The target is a polyhydroxyalkanoic acid system family protein from Sphingomonas, with the sequence: MASVDFDIPHELGQAEARRRIEQGLPKLEAHIPGGGQVQSEWPADDRLMLTIIAMGQTVKADMNIADRAITGTVAIPMMLSMMAGPISEFVKTSAEKMLAKA

The starting antibody Fv, numbered sequentially along each chain, is: VH: EVQLVESGGGLVKPGGSLRLSCAASGYSIFDHEAHWVRQAPGKGLEWIGYIIPEINLAHYNEKFKTRFTISVDKAKNSAYLQMNSLRAEDTAVYYCTRSKFFQRPFDYWGQGTLVTVSS VL: DIQMTQSPSSLSASVGDRVTITCRASEDIYDLLAWYQQKPGKVPKLLIYDADFLHTGVPSRFSGTGSGTDYTLTISSLQPEDVATYFCQQPLKDPLTFGQGTKLEIK

A model of the two together, with the target as the first chain:
Amino acid sequence: MASVDFDIPHELGQAEARRRIEQGLPKLEAHIPGGGQVQSEWPADDRLMLTIIAMGQTVKADMNIADRAITGTVAIPMMLSMMAGPISEFVKTSAEKMLAKA
Amino acid sequence: EVQLVESGGGLVKPGGSLRLSCAASGYSIFDHEAHWVRQAPGKGLEWIGYIIPEINLAHYNEKFKTRFTISVDKAKNSAYLQMNSLRAEDTAVYYCTRSKFFQRPFDYWGQGTLVTVSS
Amino acid sequence: DIQMTQSPSSLSASVGDRVTITCRASEDIYDLLAWYQQKPGKVPKLLIYDADFLHTGVPSRFSGTGSGTDYTLTISSLQPEDVATYFCQQPLKDPLTFGQGTKLEIK
Repeated sequence: MASVDFDIPHELGQAEARRRIEQGLPKLEAHIPGGGQVQSEWPADDRLMLTIIAMGQTVKADMNIADRAITGTVAIPMMLSMMAGPISEFVKTSAEKMLAKA
Repeated sequence: EVQLVESGGGLVKPGGSLRLSCAASGYSIFDHEAHWVRQAPGKGLEWIGYIIPEINLAHYNEKFKTRFTISVDKAKNSAYLQMNSLRAEDTAVYYCTRSKFFQRPFDYWGQGTLVTVSS
Repeated sequence: DIQMTQSPSSLSASVGDRVTITCRASEDIYDLLAWYQQKPGKVPKLLIYDADFLHTGVPSRFSGTGSGTDYTLTISSLQPEDVATYFCQQPLKDPLTFGQGTKLEIK
């Protein structure tokens, strides 16, 4: 299991950042190569857990949405470990785009 | 400088086969998605499919899935489109293009190679 | 499949005119829309991605707007070198699909 950490700064405050991330979640399935599923859950107001099923593999993201940053980790199965860099870039870019959209 | 150069186009009879090549330079073909797109004369653009080289994942427009195969060769830094059971309606300019993984604006296109399927 | 419908199919305008081209998707594409320019006898070039982001090296007279299913490419002041066919494209769902194109000519 490979792991990728991320830290995405913003100035929105926790509630607005959460709102924008929540609005962006529906489009994540479109980015799964070959198709797949995204499940999301909110164990707390400021914590998002994603389970992404693609190509028979499970990728998990666990993140905290705070007033000035979104931080977290992506757990990547060993069969996809060579894609850790591209996955990290995709997570960062996607979050930045979601946060930029009101 | 990123460059994509297609080759292998030409005249082929209906029912024939043809293999197109796309040589990449200025980047490693393993660092991006490689896509094939075609354009029939005077017509719009039609997406054929793509490959993610590191995991050897290829995915196709269902229209072509049974006749066309995409592959890569890391040593030659190239992608390929194998076309079988060609028909007259497959006459088109065939482009290779690339996108970042999981994000699909096509930022660089090759010059295209013409395939003519005719008796 | 997501169908992409462009309007108009063709148009003529004068140098200096403001030109708009629209693209409608058959379902929400969440701002995942690209615009390409294909000059006569040339390969397509990326102009706009993610509905409103200008690709590197593209003149600032080009801009994109839209959301949901409705998107617009604007040329603020048409130049002679802008004669081309313009395509929109959704990269959201396989098969990736393009609009049928809009042919732009100078009067």

Nothing here rests on measurement: all structures and outcomes are computed predictions.

The first candidate combines VH F101I and VH P105F. In CDR-H3, VH Phe101 rests against target Met83 and Pro86, while VH Pro105 makes no lasting contact. In this variant, predicted recognition of the target is better. VH Ile101 keeps Pro86, VH Phe105 stays clear of the target, and VH Arg104 gains a hydrogen bond to the backbone of target Ala30, although some VH Gln103 and VL contacts lapse. The loop may settle more favorably, but neither change can be credited alone. Both enter the baseline.

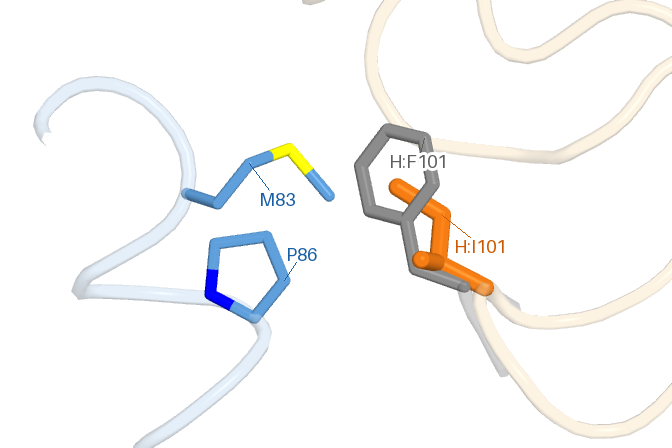
VH F101I beside target Met83 and Pro86, with the old side chain gray, the new one orange and target residues blue. Throughout, dashed lines are the polar contacts of just the one model drawn; some don't hold up in repeat predictions, and the text doesn't count them.

VH Y50L and VH R104V replace residues that hydrogen-bond to the target backbone, at Gly34 and Ala30 respectively. The sequence containing them is predicted to bind far more loosely, and both are discarded. No reliable pose emerges. Neither aliphatic side chain can form such a bond, but their separate effects are unknown.

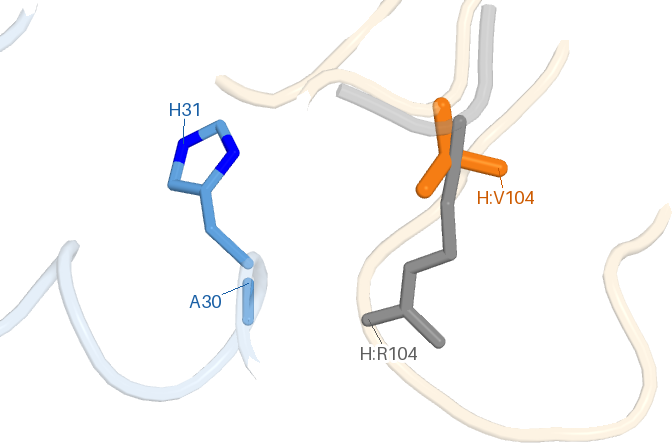
VH R104V with target Ala30 and His31.

The next candidate carries VH L57Q and VH F102H. VH Leu57, in CDR-H2, touches target Pro33 and Met55. VH Phe102 bonds to target His31 through a backbone hydrogen bond and lies against Pro33, Met83, Pro86, Ile87 and Phe90. Predicted affinity goes down sharply, leaving the baseline in place. The binder cannot be positioned with confidence, plausibly because both changes bring polar groups to a hydrophobic surface.

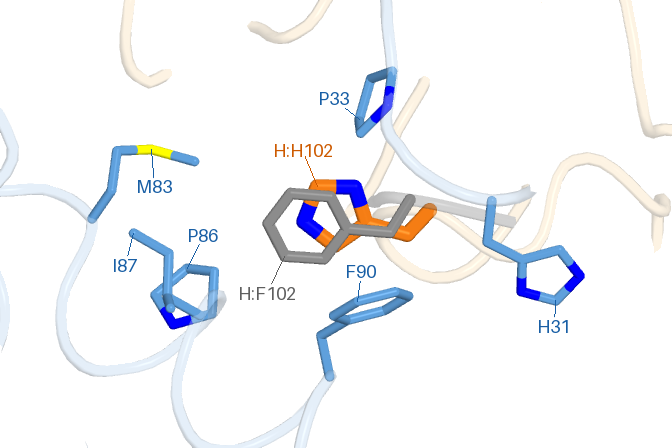
VH F102H among target His31, Pro33, Met83, Pro86, Ile87 and Phe90.

VH E54D shortens a CDR-H2 side chain lying on target Met82, and VL L32G removes a CDR-L1 side chain lying on target Lys27. This form is predicted to perform worse than the baseline and is set aside. VH Asp54 only grazes Met82, and VL Gly32 only brushes target His31. CDR-H2 also loses contacts with target Pro33 and Gly34, suggesting a shift that new VL contacts at target Ala30 and His31 do not offset.

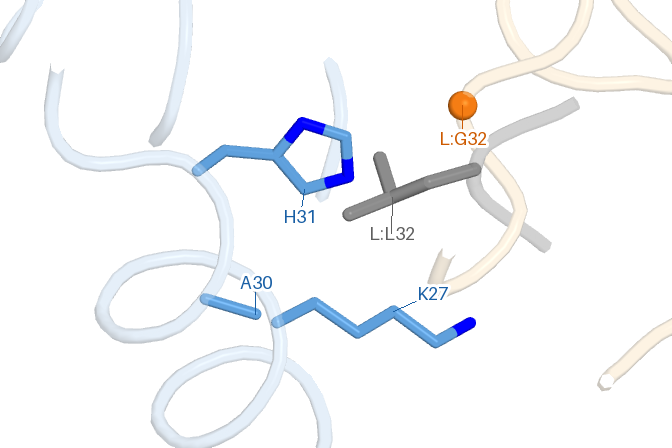
VL L32G near target Lys27, Ala30 and His31.

VH Y50N alone replaces the tyrosine bonded to the backbone of target Gly34. Upon this change, the complex is predicted to form far less readily, so tyrosine stays. VH Asn50 makes no stable contact, VH Ile52 and VH Leu57 leave target Pro33, and the latter also leaves Met55. VL gains contacts at target Lys27 and His31. The large ring probably helps seat CDR-H2, a role that a short polar side chain cannot fill.

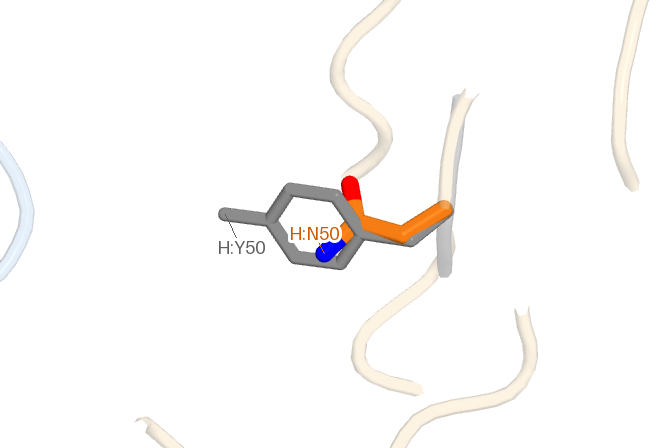
VH Y50N, with the earlier binder laid onto the new pose and no target residue near enough to draw.

VL F53A removes a CDR-L2 ring that lies against target Lys97 and Lys101. The change is expected to lower affinity and is not kept. VL Ala53 does not engage the target, and the salt bridge from VL Asp52 to target Lys101 disappears as other contacts rearrange. The ring likely covers the hydrocarbon stems of the lysines and helps position Lys101 for pairing.

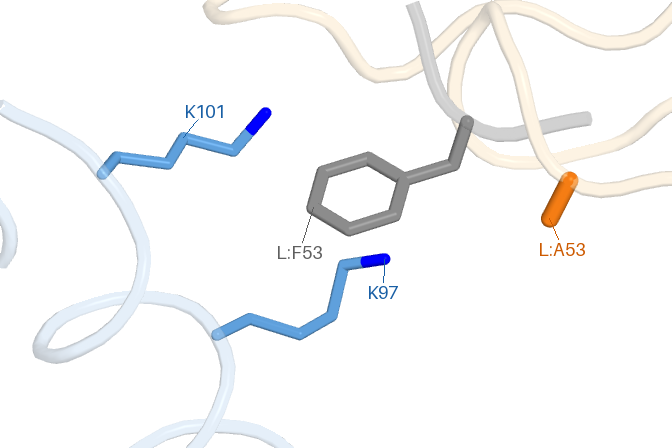
VL F53A with target Lys97 and Lys101.

VH E54L replaces the glutamate resting on target Met82. In this variant, modelled recognition of the target is better. VH Leu54 keeps Met82 and adds target Met83 and Pro86. A nonpolar side chain presumably suits this methionine-rich patch better than a carboxylate, which is costly to strip of water. The change joins the baseline.

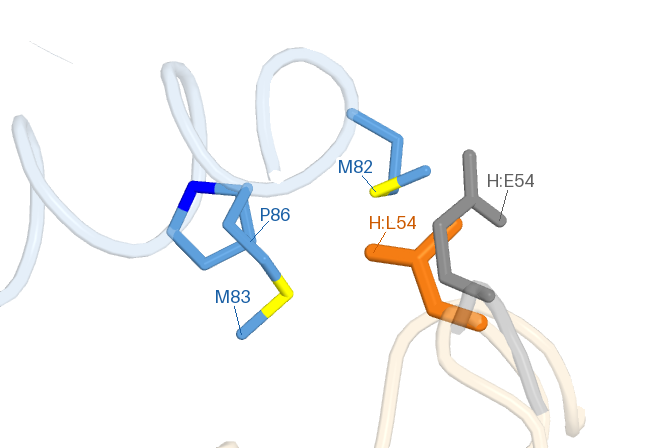
VH E54L beside target Met82, Met83 and Pro86.

VH I55Q is paired with VH R104P. VH Ile55 contacts target Pro33, Met55, Met82 and Met83, and VH Arg104 bonds to the backbone of target Ala30. The sequence containing both is predicted to bind much more loosely and is dropped. VH Gln55 retains only Met83, VH Pro104 has no persistent contact, and VH Ile52 and VH Leu57 lose Pro33. Reduced hydrophobic coverage is a likely cause, though proline may also distort CDR-H3.

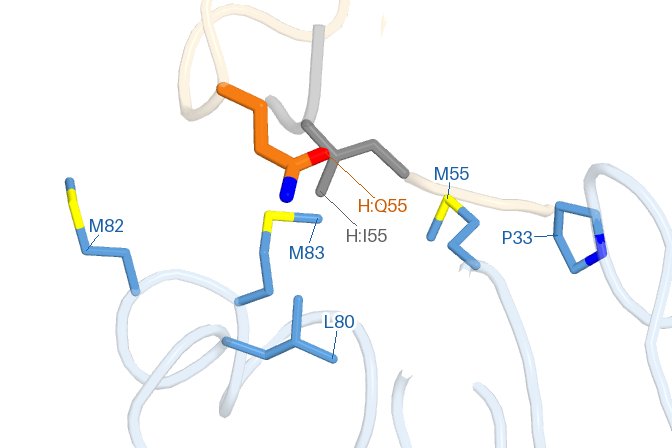
VH I55Q with target Pro33, Met55, Leu80, Met82 and Met83.

VH F102T replaces the ring wedged between target Pro33 and the helical residues Met83, Pro86, Ile87 and Phe90, while VL L92I alters a CDR-L3 residue touching target Ala30. Predicted affinity goes down, and the baseline stands. VL Ile92 keeps Ala30. VH Thr102 keeps Pro33 and the backbone hydrogen bond to target His31 but loses the helical residues, and VH Leu54 loses Met83. Threonine appears too small to fill the site.

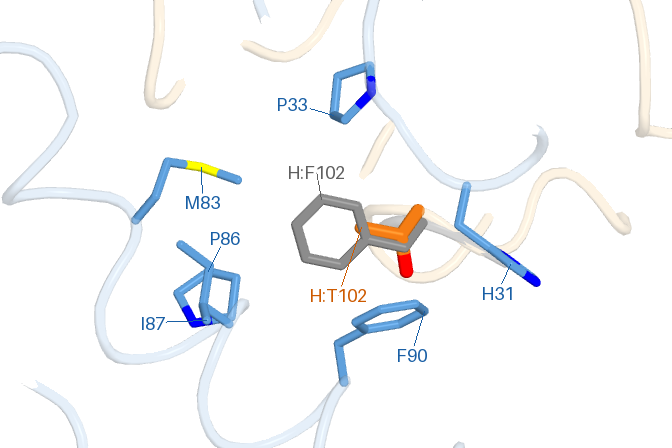
VH F102T among target His31, Pro33, Met83, Pro86, Ile87 and Phe90.

VH K100R alters a lysine that forms a salt bridge with target Glu89, and VH F102D replaces the same wedged ring. This form is predicted to perform far worse than the baseline and is rejected. Its pose is too uncertain to assign contacts. Arginine preserves the positive charge, so a carboxylate in the hydrophobic site is the likelier, though untested, cause.

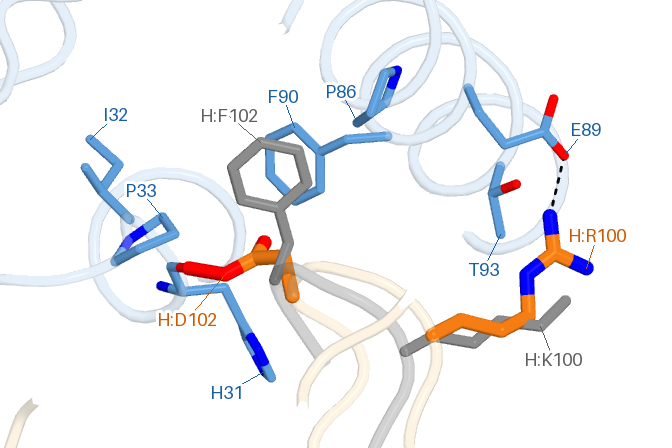
VH F102D and VH K100R with target His31, Ile32, Pro33, Pro86, Glu89, Phe90 and Thr93.

VH F102W enlarges that ring, and VL D50G removes a CDR-L2 aspartate that lies against target Lys97 and pairs with its charge. Upon these changes, the modelled complex forms far less readily, and neither is retained. No dependable pose results. Tryptophan may crowd the site, the salt bridge may be missed, or both.

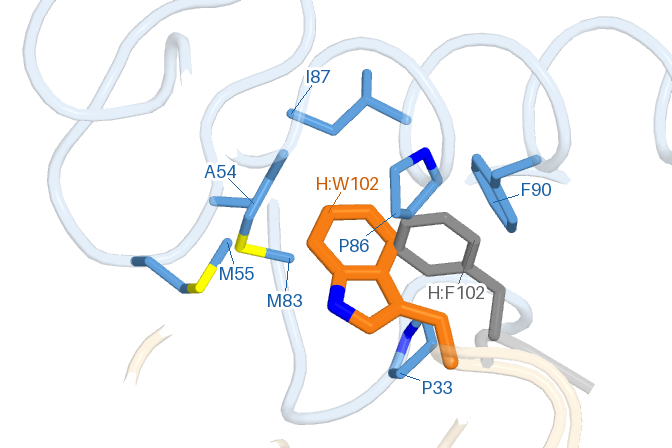
VH F102W with target Pro33, Ala54, Met55, Met83, Pro86, Ile87 and Phe90.

VH F102Q again replaces the ring, this time alongside VL Y49Q, at a framework tyrosine that only skims target Lys97. The pair is expected to lower affinity greatly and is left out. The binding mode is again unresolved. Given the marginal contact of VL Tyr49, a polar amide in the hydrophobic site is the more plausible cause, although a framework effect remains possible.

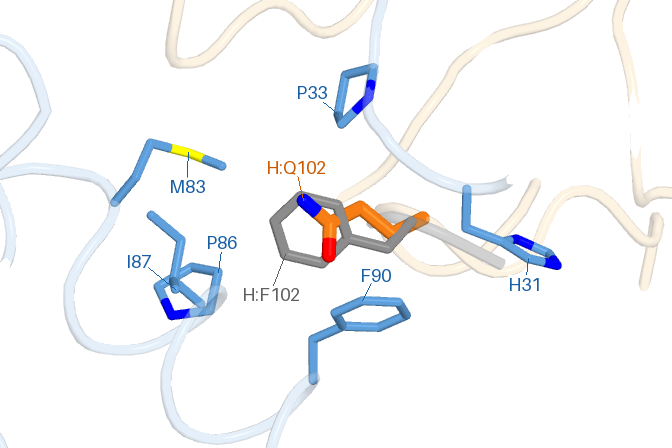
VH F102Q among target His31, Pro33, Met83, Pro86, Ile87 and Phe90.

Another candidate combines VH Y50F and VH I55T. In the current baseline, VH Tyr50 only lightly touches target Pro33 and Gly34, while VH Ile55 spans Pro33, Met55, Met82 and Met83. Predicted recognition of the target is poorer, so the baseline is unchanged. VH Phe50 settles on Pro33, but VH Thr55 keeps only Met82 and Met83. The smaller, more polar threonine may account for the loss, though the missing tyrosine hydroxyl could contribute.

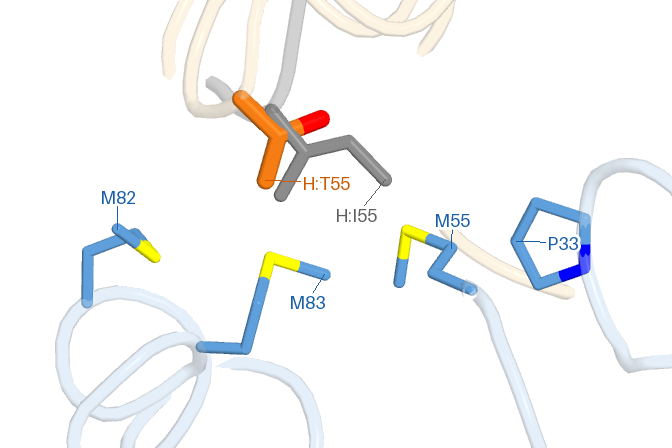
VH I55T with target Pro33, Met55, Met82 and Met83.

VH Q103E changes a glutamine in faint contact with target Phe90 and Lys97, and VL Y30L replaces a tyrosine resting on target Pro26 and Lys27. The sequence containing them is predicted to bind more tightly. VH Glu103 lies against Phe90 and forms a salt bridge with Lys97, VL Leu30 preserves the tyrosine's contacts, and VL Asp50 gains a backbone hydrogen bond with target Lys101. The new charge pair is a plausible reason, but it is not tested alone. Both changes are carried forward.

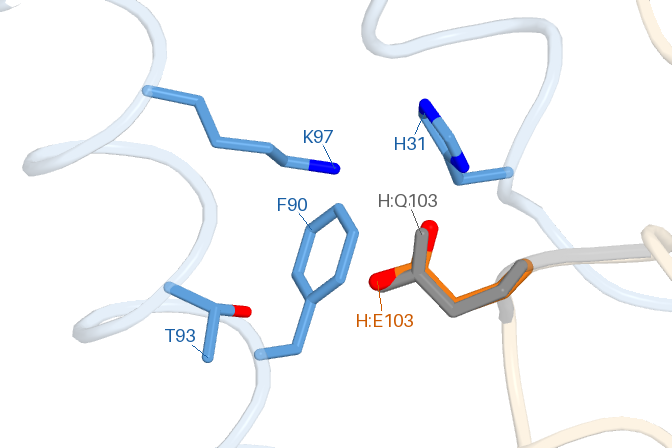
VH Q103E with target His31, Phe90, Thr93 and Lys97.

VH R104M replaces the arginine bonded to the backbone of target Ala30, and VL L92G removes a side chain that just reaches the same residue. Predicted affinity stays about the same, and the baseline is retained. VH Met104 makes no lasting contact, while VL Gly92 still brushes Ala30. The arginine's bond thus seems dispensable, suggesting that the earlier losses with valine and proline arose from their partner changes or from loop distortion.

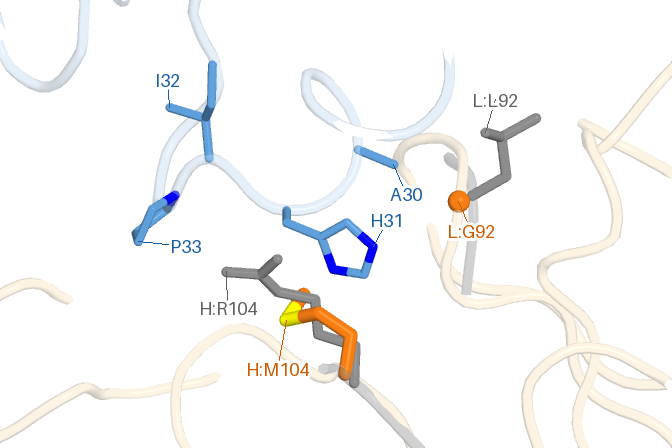
VH R104M and VL L92G near target Ala30, His31, Ile32 and Pro33.

VH H32Y alters a CDR-H1 residue with no regular target contact. This form is predicted to perform on a par with the baseline and is not adopted. VH Tyr32 also stays off the target, consistent with a position outside the interface.

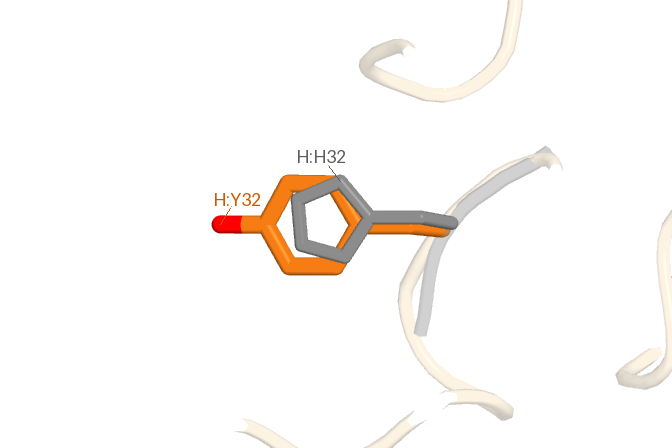
VH H32Y, with no target residue close enough to be drawn.

The best design carries VH E54L, VH F101I, VH Q103E, VH P105F and VL Y30L. It is predicted to bind far better than the starting Fv, with a confidently modelled interface. Its sequence is: VH: EVQLVESGGGLVKPGGSLRLSCAASGYSIFDHEAHWVRQAPGKGLEWIGYIIPLINLAHYNEKFKTRFTISVDKAKNSAYLQMNSLRAEDTAVYYCTRSKIFERFFDYWGQGTLVTVSS VL: DIQMTQSPSSLSASVGDRVTITCRASEDILDLLAWYQQKPGKVPKLLIYDADFLHTGVPSRFSGTGSGTDYTLTISSLQPEDVATYFCQQPLKDPLTFGQGTKLEIK

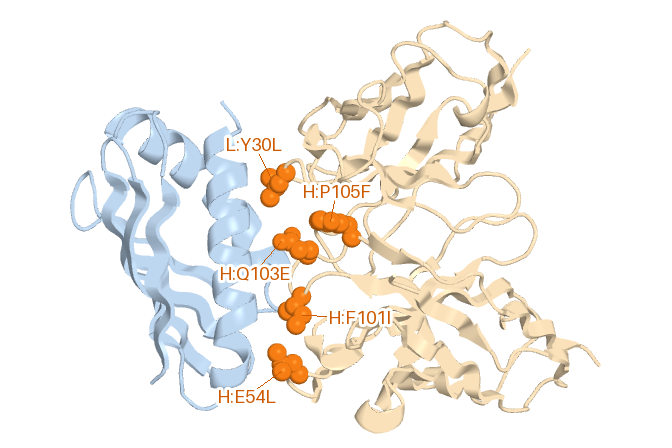
The final complex, with the target pale blue, the binder pale orange and side chains that differ from the start as orange spheres.

The predictions favor hydrophobic coverage of target Pro33 and the surrounding methionines. Phenylalanine at VH 102 occupies the site lined by target Met83, Pro86, Ile87 and Phe90. Every candidate replacing it fares worse, although each carries a second change. Aliphatic side chains at VH 52, 54, 55, 57 and 101 extend this coverage, with leucine favored over glutamate at VH 54 and tyrosine over asparagine at VH 50.

The charged edge of the site appears to want complementary partners: VH Lys100 for target Glu89, VH Glu103 and VL Asp50 for target Lys97, and VL Asp31 and VL Asp52 for target Lys101. An aromatic ring at VL 53 covers those target lysines, and leucines at VL 30 and 32 lie against target Lys27. VH 32, VH 104 and VL 92 seem more tolerant. The predictions argue against polar or charged groups on the hydrophobic patch and against shrinking the side chains at VH 50, VH 102 or VL 53.